The target is a reverse transcriptase/retrotransposon-derived RNase H-like domain-containing protein, possibly just one domain of it, from the myrtle rust fungus Austropuccinia psidii.

Target sequence: MAVDRVKAFESLKQALTTTPLLLMPDFKIPFKLYIDASRDGLGAALHQVQIIKDKPVEGPICFLSRKIKPTEARYGASQMECLCIVWALEKLNYFLGGCVF

Starting nanobody: QVQLVESGGGLVQPRGSLRLSCAASGFSTIYSRMSWYRQAPGKEREMVSTISWLRGRTNYSDSVKGRFTISRDNAKNTVYLHMNSLKPEDTAVYYCNAGASLYGPWGQGTQVTVSS

Computed backbone of the complex, before any changes:
Amino acid sequence: MAVDRVKAFESLKQALTTTPLLLMPDFKIPFKLYIDASRDGLGAALHQVQIIKDKPVEGPICFLSRKIKPTEARYGASQMECLCIVWALEKLNYFLGGCVF
Amino acid sequence: QVQLVESGGGLVQPRGSLRLSCAASGFSTIYSRMSWYRQAPGKEREMVSTISWLRGRTNYSDSVKGRFTISRDNAKNTVYLHMNSLKPEDTAVYYCNAGASLYGPWGQGTQVTVSS
Repeated sequence: MAVDRVKAFESLKQALTTTPLLLMPDFKIPFKLYIDASRDGLGAALHQVQIIKDKPVEGPICFLSRKIKPTEARYGASQMECLCIVWALEKLNYFLGGCVF
Repeated sequence: QVQLVESGGGLVQPRGSLRLSCAASGFSTIYSRMSWYRQAPGKEREMVSTISWLRGRTNYSDSVKGRFTISRDNAKNTVYLHMNSLKPEDTAVYYCNAGASLYGPWGQGTQVTVSS
């Protein structure tokens, strides 16, 4: 389990090396999951608020995105947001498995 | 569960300004949109403004465009509604709502009264 989580985390860091500075996850504190669903696609960002140099700093841990499928293009705004949440929770299970939302 | 606490309401003169706050607390980690609604006595609750947490995308009802501004502070889990050029018609209880669509939790509301 620890090895699998380390490998998954390292892969995410490599995929995001050209993005803004990412925080290393602290599994002892809650995560914040942002989702944003639109006709342009589904987006998610996993954040935390960590104490860095004695100050609270909110920053990203990882980002996800995906395009809308043709069958999904006719969803209403509420359905699209629900789809985005389900998709993000599934993809971020490494960080959020066993966590209570 | 997410708990929402609205604050900042009060009595204000026409053309005055107020800032409402909605603080989200409790055990919830999913952030999509936060919305302000209002309900005047004898009327149905109506949407005022929305903001997305991630990108800060905003929408406003026609009745408040140009006068109200919604903003957020992700680190404080707080959303604000800056209300300018207030009119007697803006008198209502203002509620915030969180969640994906209209099924999220509601706060208790904060009274805004615009007197002559």

The site spans strands around target Tyr34 and Asp36, a helix bearing Glu81 and Ile85, and nearby loops. Numbering is sequential along each chain, and mutations are always in the binder. All structures and binding changes here are a model's predictions, not observations.

## Mutant 1

What happens on changing serine 52 to aspartate and arginine 55 to serine? Ser52 grazes target Asp36, while Arg55 forms a salt bridge with it.

Result: The calculation strongly disfavors this mutant and finds no reliable pose. Removing a positive partner and adding negative charge beside Asp36 probably causes repulsion.

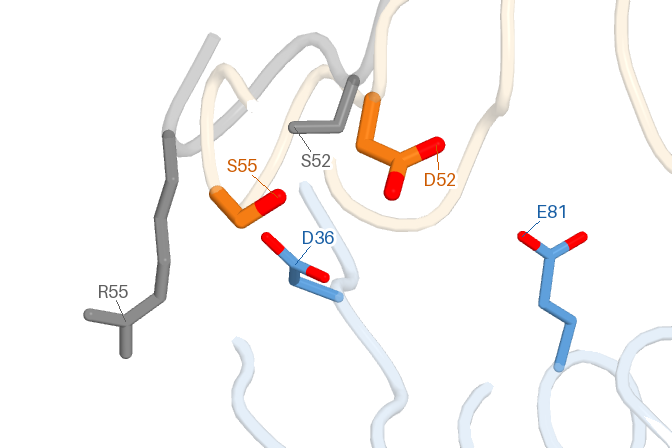
Serine 52 to aspartate and arginine 55 to serine, overlaid near target Asp36, with old side chains gray, new ones orange and target residues blue. Throughout, dashed lines are the polar contacts of just the one model drawn; the text goes by what most predictions agree on, which may be fewer bonds.

## Mutant 2

How about tyrosine 31 to methionine with tryptophan 53 to arginine? Both aromatics lean on target Tyr34. Tyr31 also touches target Lys32, and its backbone hydrogen-bonds to Leu33 and Ile35.

Result: Binding is predicted to be worse. Those contacts survive and Met31 adds target Leu33, but flexible chains may cover Tyr34 less well than rings.

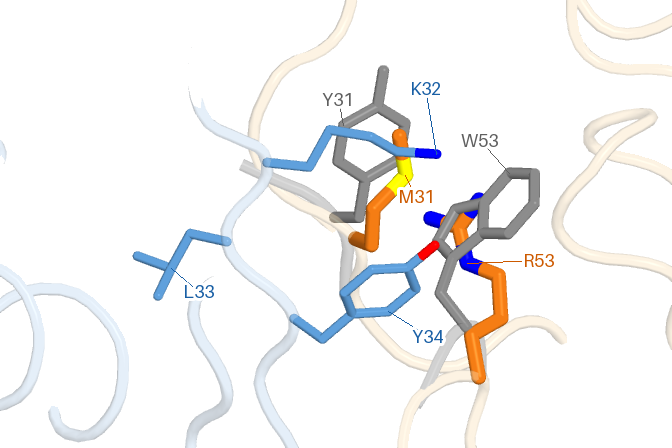
Tyrosine 31 to methionine and tryptophan 53 to arginine, near target Lys32 and Tyr34.

## Mutant 3

What about tyrosine 31 to aspartate with serine 101 to threonine? Tyr31 lies along the target strand; Ser101, in CDR3, brushes target Ser78.

Result: A much weaker binder is expected, with no dependable pose. A short, charged aspartate likely replaces the ring's packing poorly.

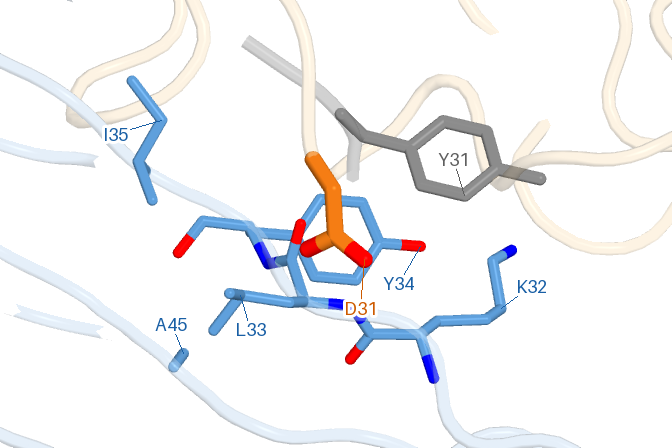
Tyrosine 31 to aspartate, overlaid near target Lys32 and Tyr34.

## Mutant 4

How do serine 28 to lysine and threonine 29 to valine fare in CDR1? Ser28 skims target Phe101. Thr29 rests on it and pairs backbones with target Leu33.

Result: The pair is heavily disfavored by the calculation, leaving its placement uncertain. Valine resembles threonine but lacks the hydroxyl, which may help shape this loop.

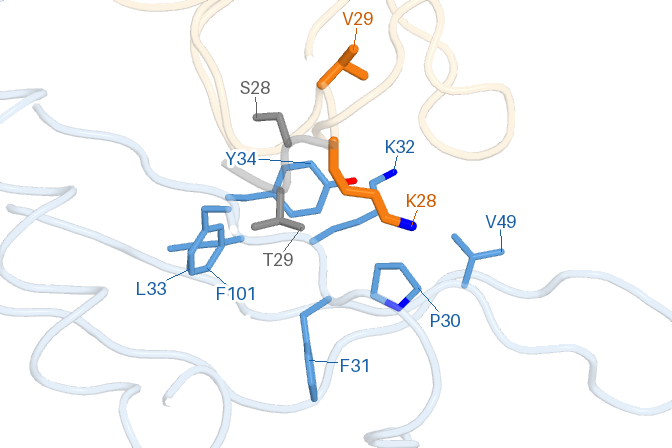
Serine 28 to lysine and threonine 29 to valine, overlaid near target Leu33 and Phe101.

## Mutant 5

What if threonine 29 to valine accompanies alanine 100 to serine? Thr29 adjoins target Leu33, and Ala100 touches target Glu81.

Result: Predicted binding is far worse, again without a trustworthy pose. Either mutation could be responsible.

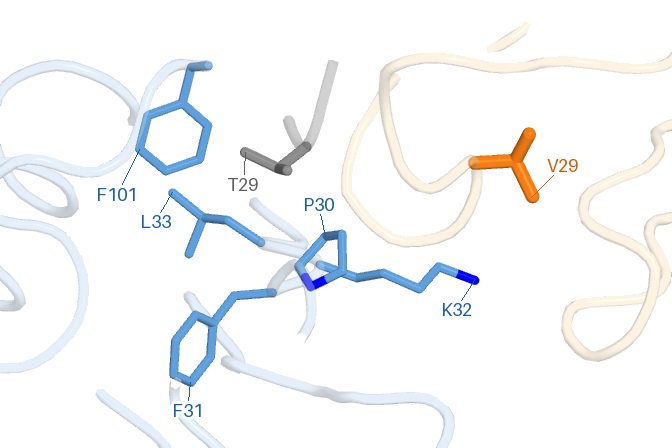
Threonine 29 to valine, overlaid near target Leu33 and Phe101.

## Mutant 6

And threonine 29 to valine with tryptophan 53 to serine? The originals contact target Leu33 and Tyr34, respectively.

Result: This is also expected to be a much weaker binder, with no convincing pose. Serine cannot replace a large ring, but Val29 is the common suspect, although never tested alone.

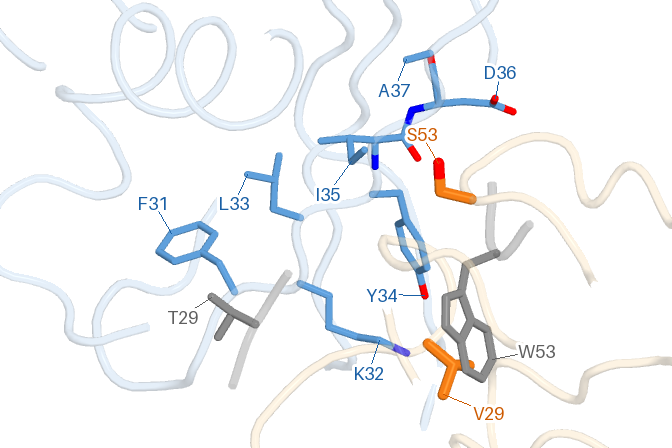
Threonine 29 to valine and tryptophan 53 to serine, overlaid near target Leu33 and Tyr34.

## Mutant 7

What comes of serine 52 to threonine and serine 101 to phenylalanine? The serines only graze target Asp36 and Ser78, respectively.

Result: The mutant is predicted to bind better and becomes the current lead. Thr52 hydrogen-bonds to and nestles against Asp36, while binder Phe101 meets Ser78 and Cys82 on the target helix. Binder Arg55 and Arg57 gain hydrogen bonds to target Asp36 and Ala37, and Arg57 reaches Ser38. The larger side chains plausibly fill unused space.

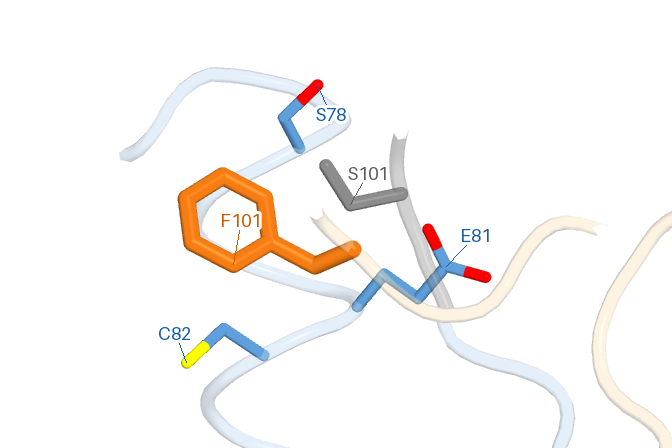
Serine 101 to phenylalanine, superimposed near target Ser78 and Cys82.

## Mutant 8

What follows from isoleucine 30 to leucine and tyrosine 103 to aspartate? In the current lead, Ile30 touches target Phe101; Tyr103 has no lasting contact.

Result: The calculation favors this mutant, so both mutations carry forward. Leu30 contacts target Leu33, Ile35, Ile85 and Phe101, while Asp103 makes no stable contact. Leucine branches farther from the backbone, which may suit this hydrophobic patch between strand and helix.

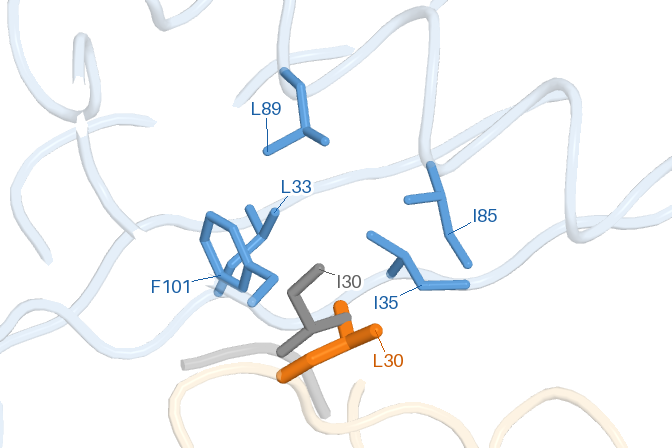
Isoleucine 30 to leucine, among target Leu33, Ile35, Ile85 and Phe101.

## Mutant 9

How does CDR2 take leucine 54 to aspartate and arginine 57 to serine? Leu54 sits against target Tyr34, Asp36 and Ala44. Arg57 salt-bridges Asp36 and hydrogen-bonds to the Ala37 backbone.

Result: Much worse binding is predicted, and no pose is credible. Asp36 probably suffers from losing a partner and gaining an acidic neighbor.

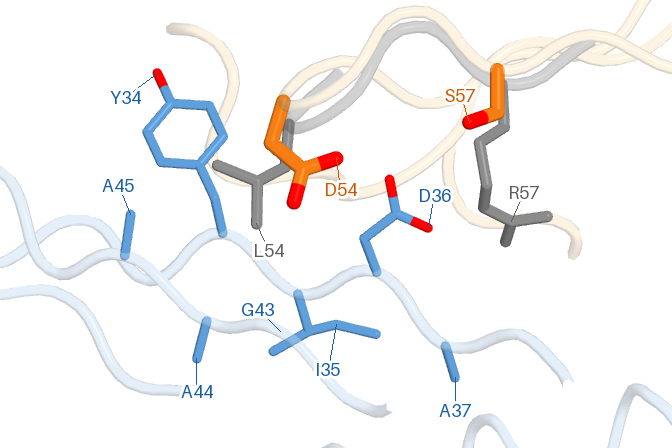
Leucine 54 to aspartate and arginine 57 to serine, overlaid near target Asp36 and Ala44.

## Mutant 10

What about serine 32 to tryptophan with arginine 57 to lysine? Ser32 touches target Ile35 and hydrogen-bonds to Glu81; Arg57 engages target Asp36 through Ser38.

Result: The calculation sharply disfavors the pair and cannot place it confidently. Tryptophan may not fit, and lysine keeps arginine's charge but offers fewer hydrogen bonds.

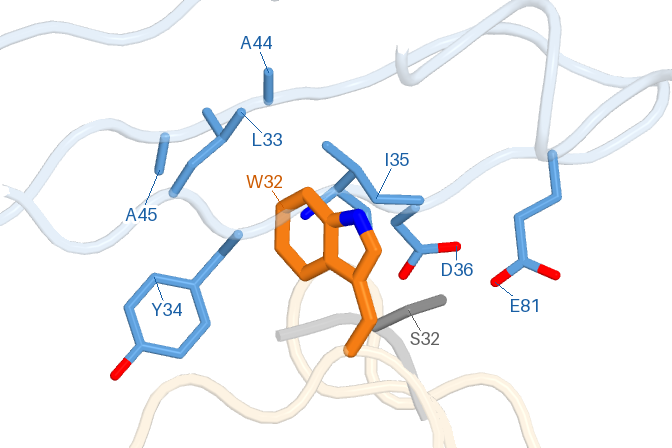
Serine 32 to tryptophan, overlaid near target Ile35 and Glu81.

## Mutant 11

What do tyrosine 31 to proline and arginine 55 to glycine do? Tyr31 pairs with the target strand, while Arg55 salt-bridges target Asp36 and hydrogen-bonds to the Gly41 backbone.

Result: Expected binding is far weaker, with the pose unresolved. Proline lacks the backbone NH used in strand pairing, and glycine has no side chain, so both anchors likely loosen.

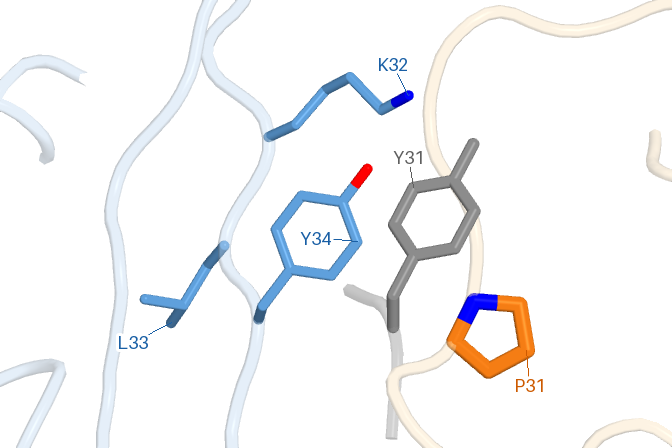
Tyrosine 31 to proline, overlaid near target Leu33 and Tyr34.

## Mutant 12

How do arginine 33 to lysine and alanine 100 to valine fare? Arg33 forms a salt bridge with target Glu81, which Ala100 also touches.

Result: A stronger binder is expected, and it becomes the current lead. Both contacts persist, though Arg55 loses its bond to target Gly41 and Arg57 packs less on Asp36. Valine may fit more snugly, but the contacts do not explain the gain.

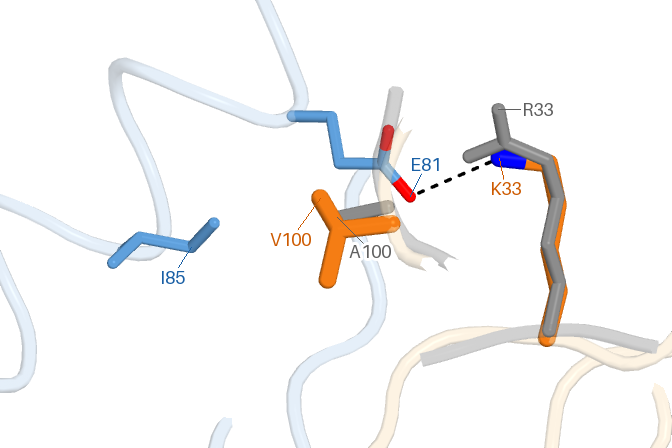
Arginine 33 to lysine and alanine 100 to valine, near target Glu81 and Ile85.

## Mutant 13

What happens with tyrosine 31 to isoleucine and lysine 33 to arginine? Tyr31 covers target Lys32 and Tyr34; Lys33 pairs with target Glu81.

Result: This mutant is predicted to bind worse. Those contacts remain, and Arg55 regains its bond to target Gly41, so the cause is unclear. Isoleucine's smaller surface may contribute.

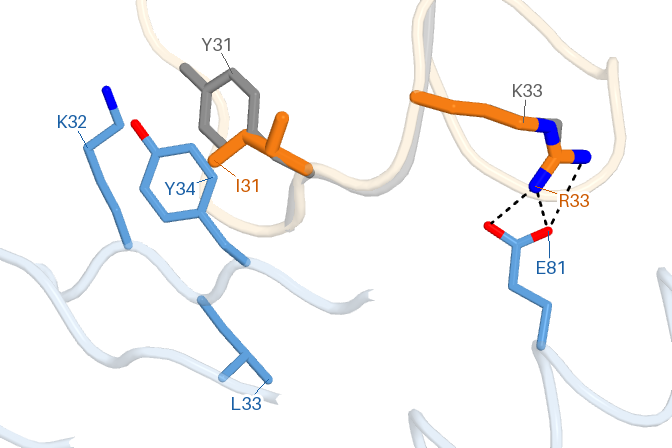
Tyrosine 31 to isoleucine and lysine 33 to arginine, near target Tyr34 and Glu81.

## Mutant 14

And tyrosine 31 to isoleucine with threonine 52 to serine? Tyr31 meets target Tyr34, while Thr52 both hydrogen-bonds to and presses on target Asp36.

Result: The calculation strongly disfavors it. Ile31 keeps the strand contacts; Ser52 keeps the hydrogen bond but loses the packing. The steeper drop than in the previous Ile31 mutant suggests threonine's methyl matters.

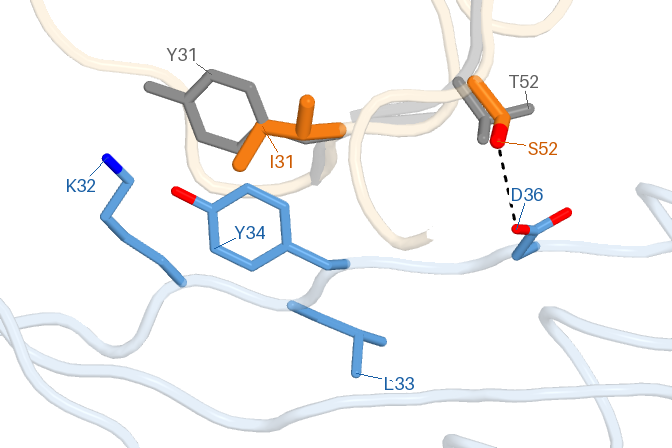
Tyrosine 31 to isoleucine and threonine 52 to serine, near target Tyr34 and Asp36.

## Mutant 15

What comes of arginine 55 to valine and valine 100 to isoleucine? Arg55 lies against target Asp36 and bonds to it through the backbone; Val100 touches target Glu81.

Result: Binding is predicted to be much worse. Ile100 adds target Ile85, but Val55 scarcely reaches Asp36. Losing a long, positive neighbor for that acid probably outweighs the extra contact.

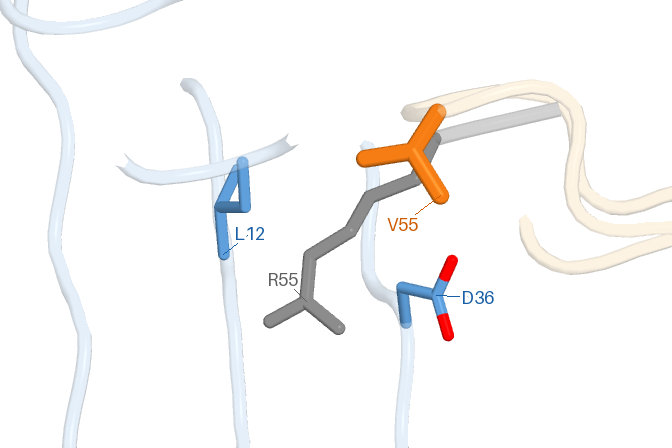
Arginine 55 to valine, superimposed near target Asp36.

## Mutant 16

How about tyrosine 31 to glutamine with leucine 54 to isoleucine? Tyr31 spans target Lys32 and Tyr34; Leu54 covers target Tyr34, Asp36 and Gly43 through Ala45.

Result: A far weaker binder is expected. Gln31 loses Lys32, Ile54 trades Gly43 and Ala45 for Ile35, and binder Arg57 leaves target Ser38. Isoleucine's earlier branch may fit this surface poorly.

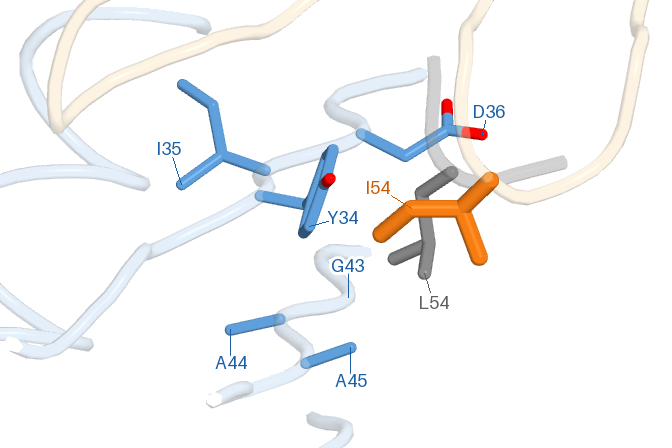
Leucine 54 to isoleucine, near target Tyr34 and Gly43 through Ala45.

## Mutant 17

What do leucine 30 to isoleucine and tyrosine 31 to isoleucine do? Leu30 contacts target Leu33, Ile35 and Ile85, with Tyr31 over target Lys32 and Tyr34.

Result: The pair is heavily disfavored by the calculation. Ile31 holds its contacts, but Ile30 retains only Ile85, supporting the idea that leucine's shape matters here.

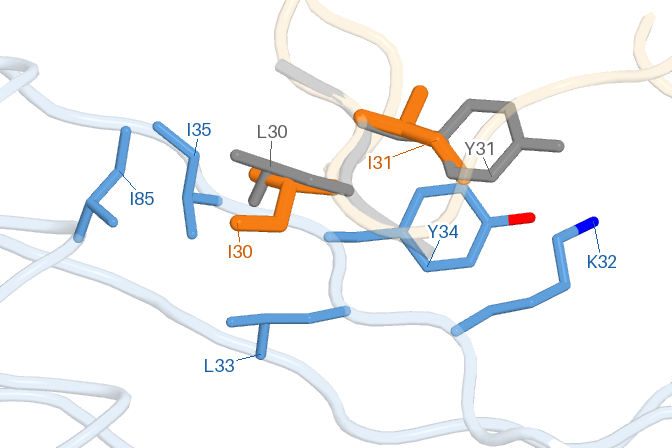
Leucine 30 and tyrosine 31 each to isoleucine, near target Leu33, Ile35 and Ile85.

## Mutant 18

What about tyrosine 31 to arginine with leucine 54 to methionine? Both originals touch target Tyr34, and Tyr31 also meets target Lys32.

Result: Worse binding is predicted. Arg31 hydrogen-bonds to Tyr34 but brings positive charge near Lys32, while Met54 loses Tyr34. Repulsion and reduced packing may both contribute.

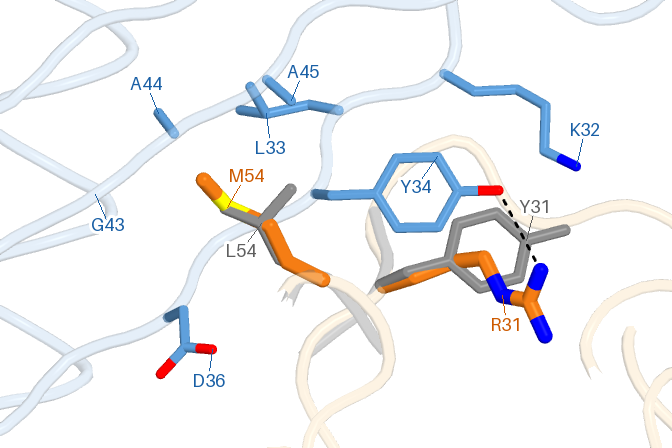
Tyrosine 31 to arginine and leucine 54 to methionine, near target Lys32 and Tyr34.

## What this target wants

The best design overall is mutant 12, carrying Leu30, Lys33, Thr52, Val100, Phe101 and Asp103. It is predicted to bind far better than the starting nanobody, with a confidently modelled interface.

Final sequence: QVQLVESGGGLVQPRGSLRLSCAASGFSTLYSKMSWYRQAPGKEREMVSTITWLRGRTNYSDSVKGRFTISRDNAKNTVYLHMNSLKPEDTAVYYCNAGVFLDGPWGQGTQVTVSS

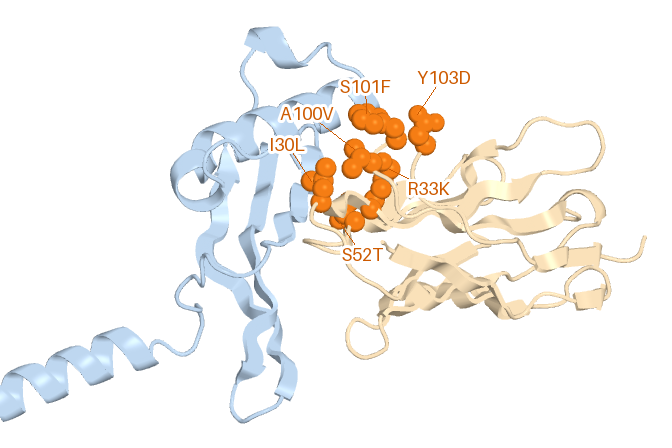
The final complex, with the target pale blue, the binder pale orange and side chains that differ from the start as orange spheres.

Because mutations came in pairs, individual preferences are inferences. The predictions favor a CDR1 that pairs backbones with target Leu33 and Ile35, using threonine at 29, leucine at 30 for the hydrophobic patch, and tyrosine at 31. Target Tyr34 appears to suit the broad surfaces of binder Tyr31, Trp53 and Leu54.

Around target Asp36, they favor threonine at 52 and arginines at 55 and 57. Along the helix, they favor small, polar Ser32, positive Lys33 and compact Val100 near target Glu81, with binder Phe101 against target Cys82.

The calculations argue against acids beside target Asp36, positive charge beside target Lys32, valine at 29, bulk at 32, replacing Tyr31, and swapping either interface leucine for isoleucine.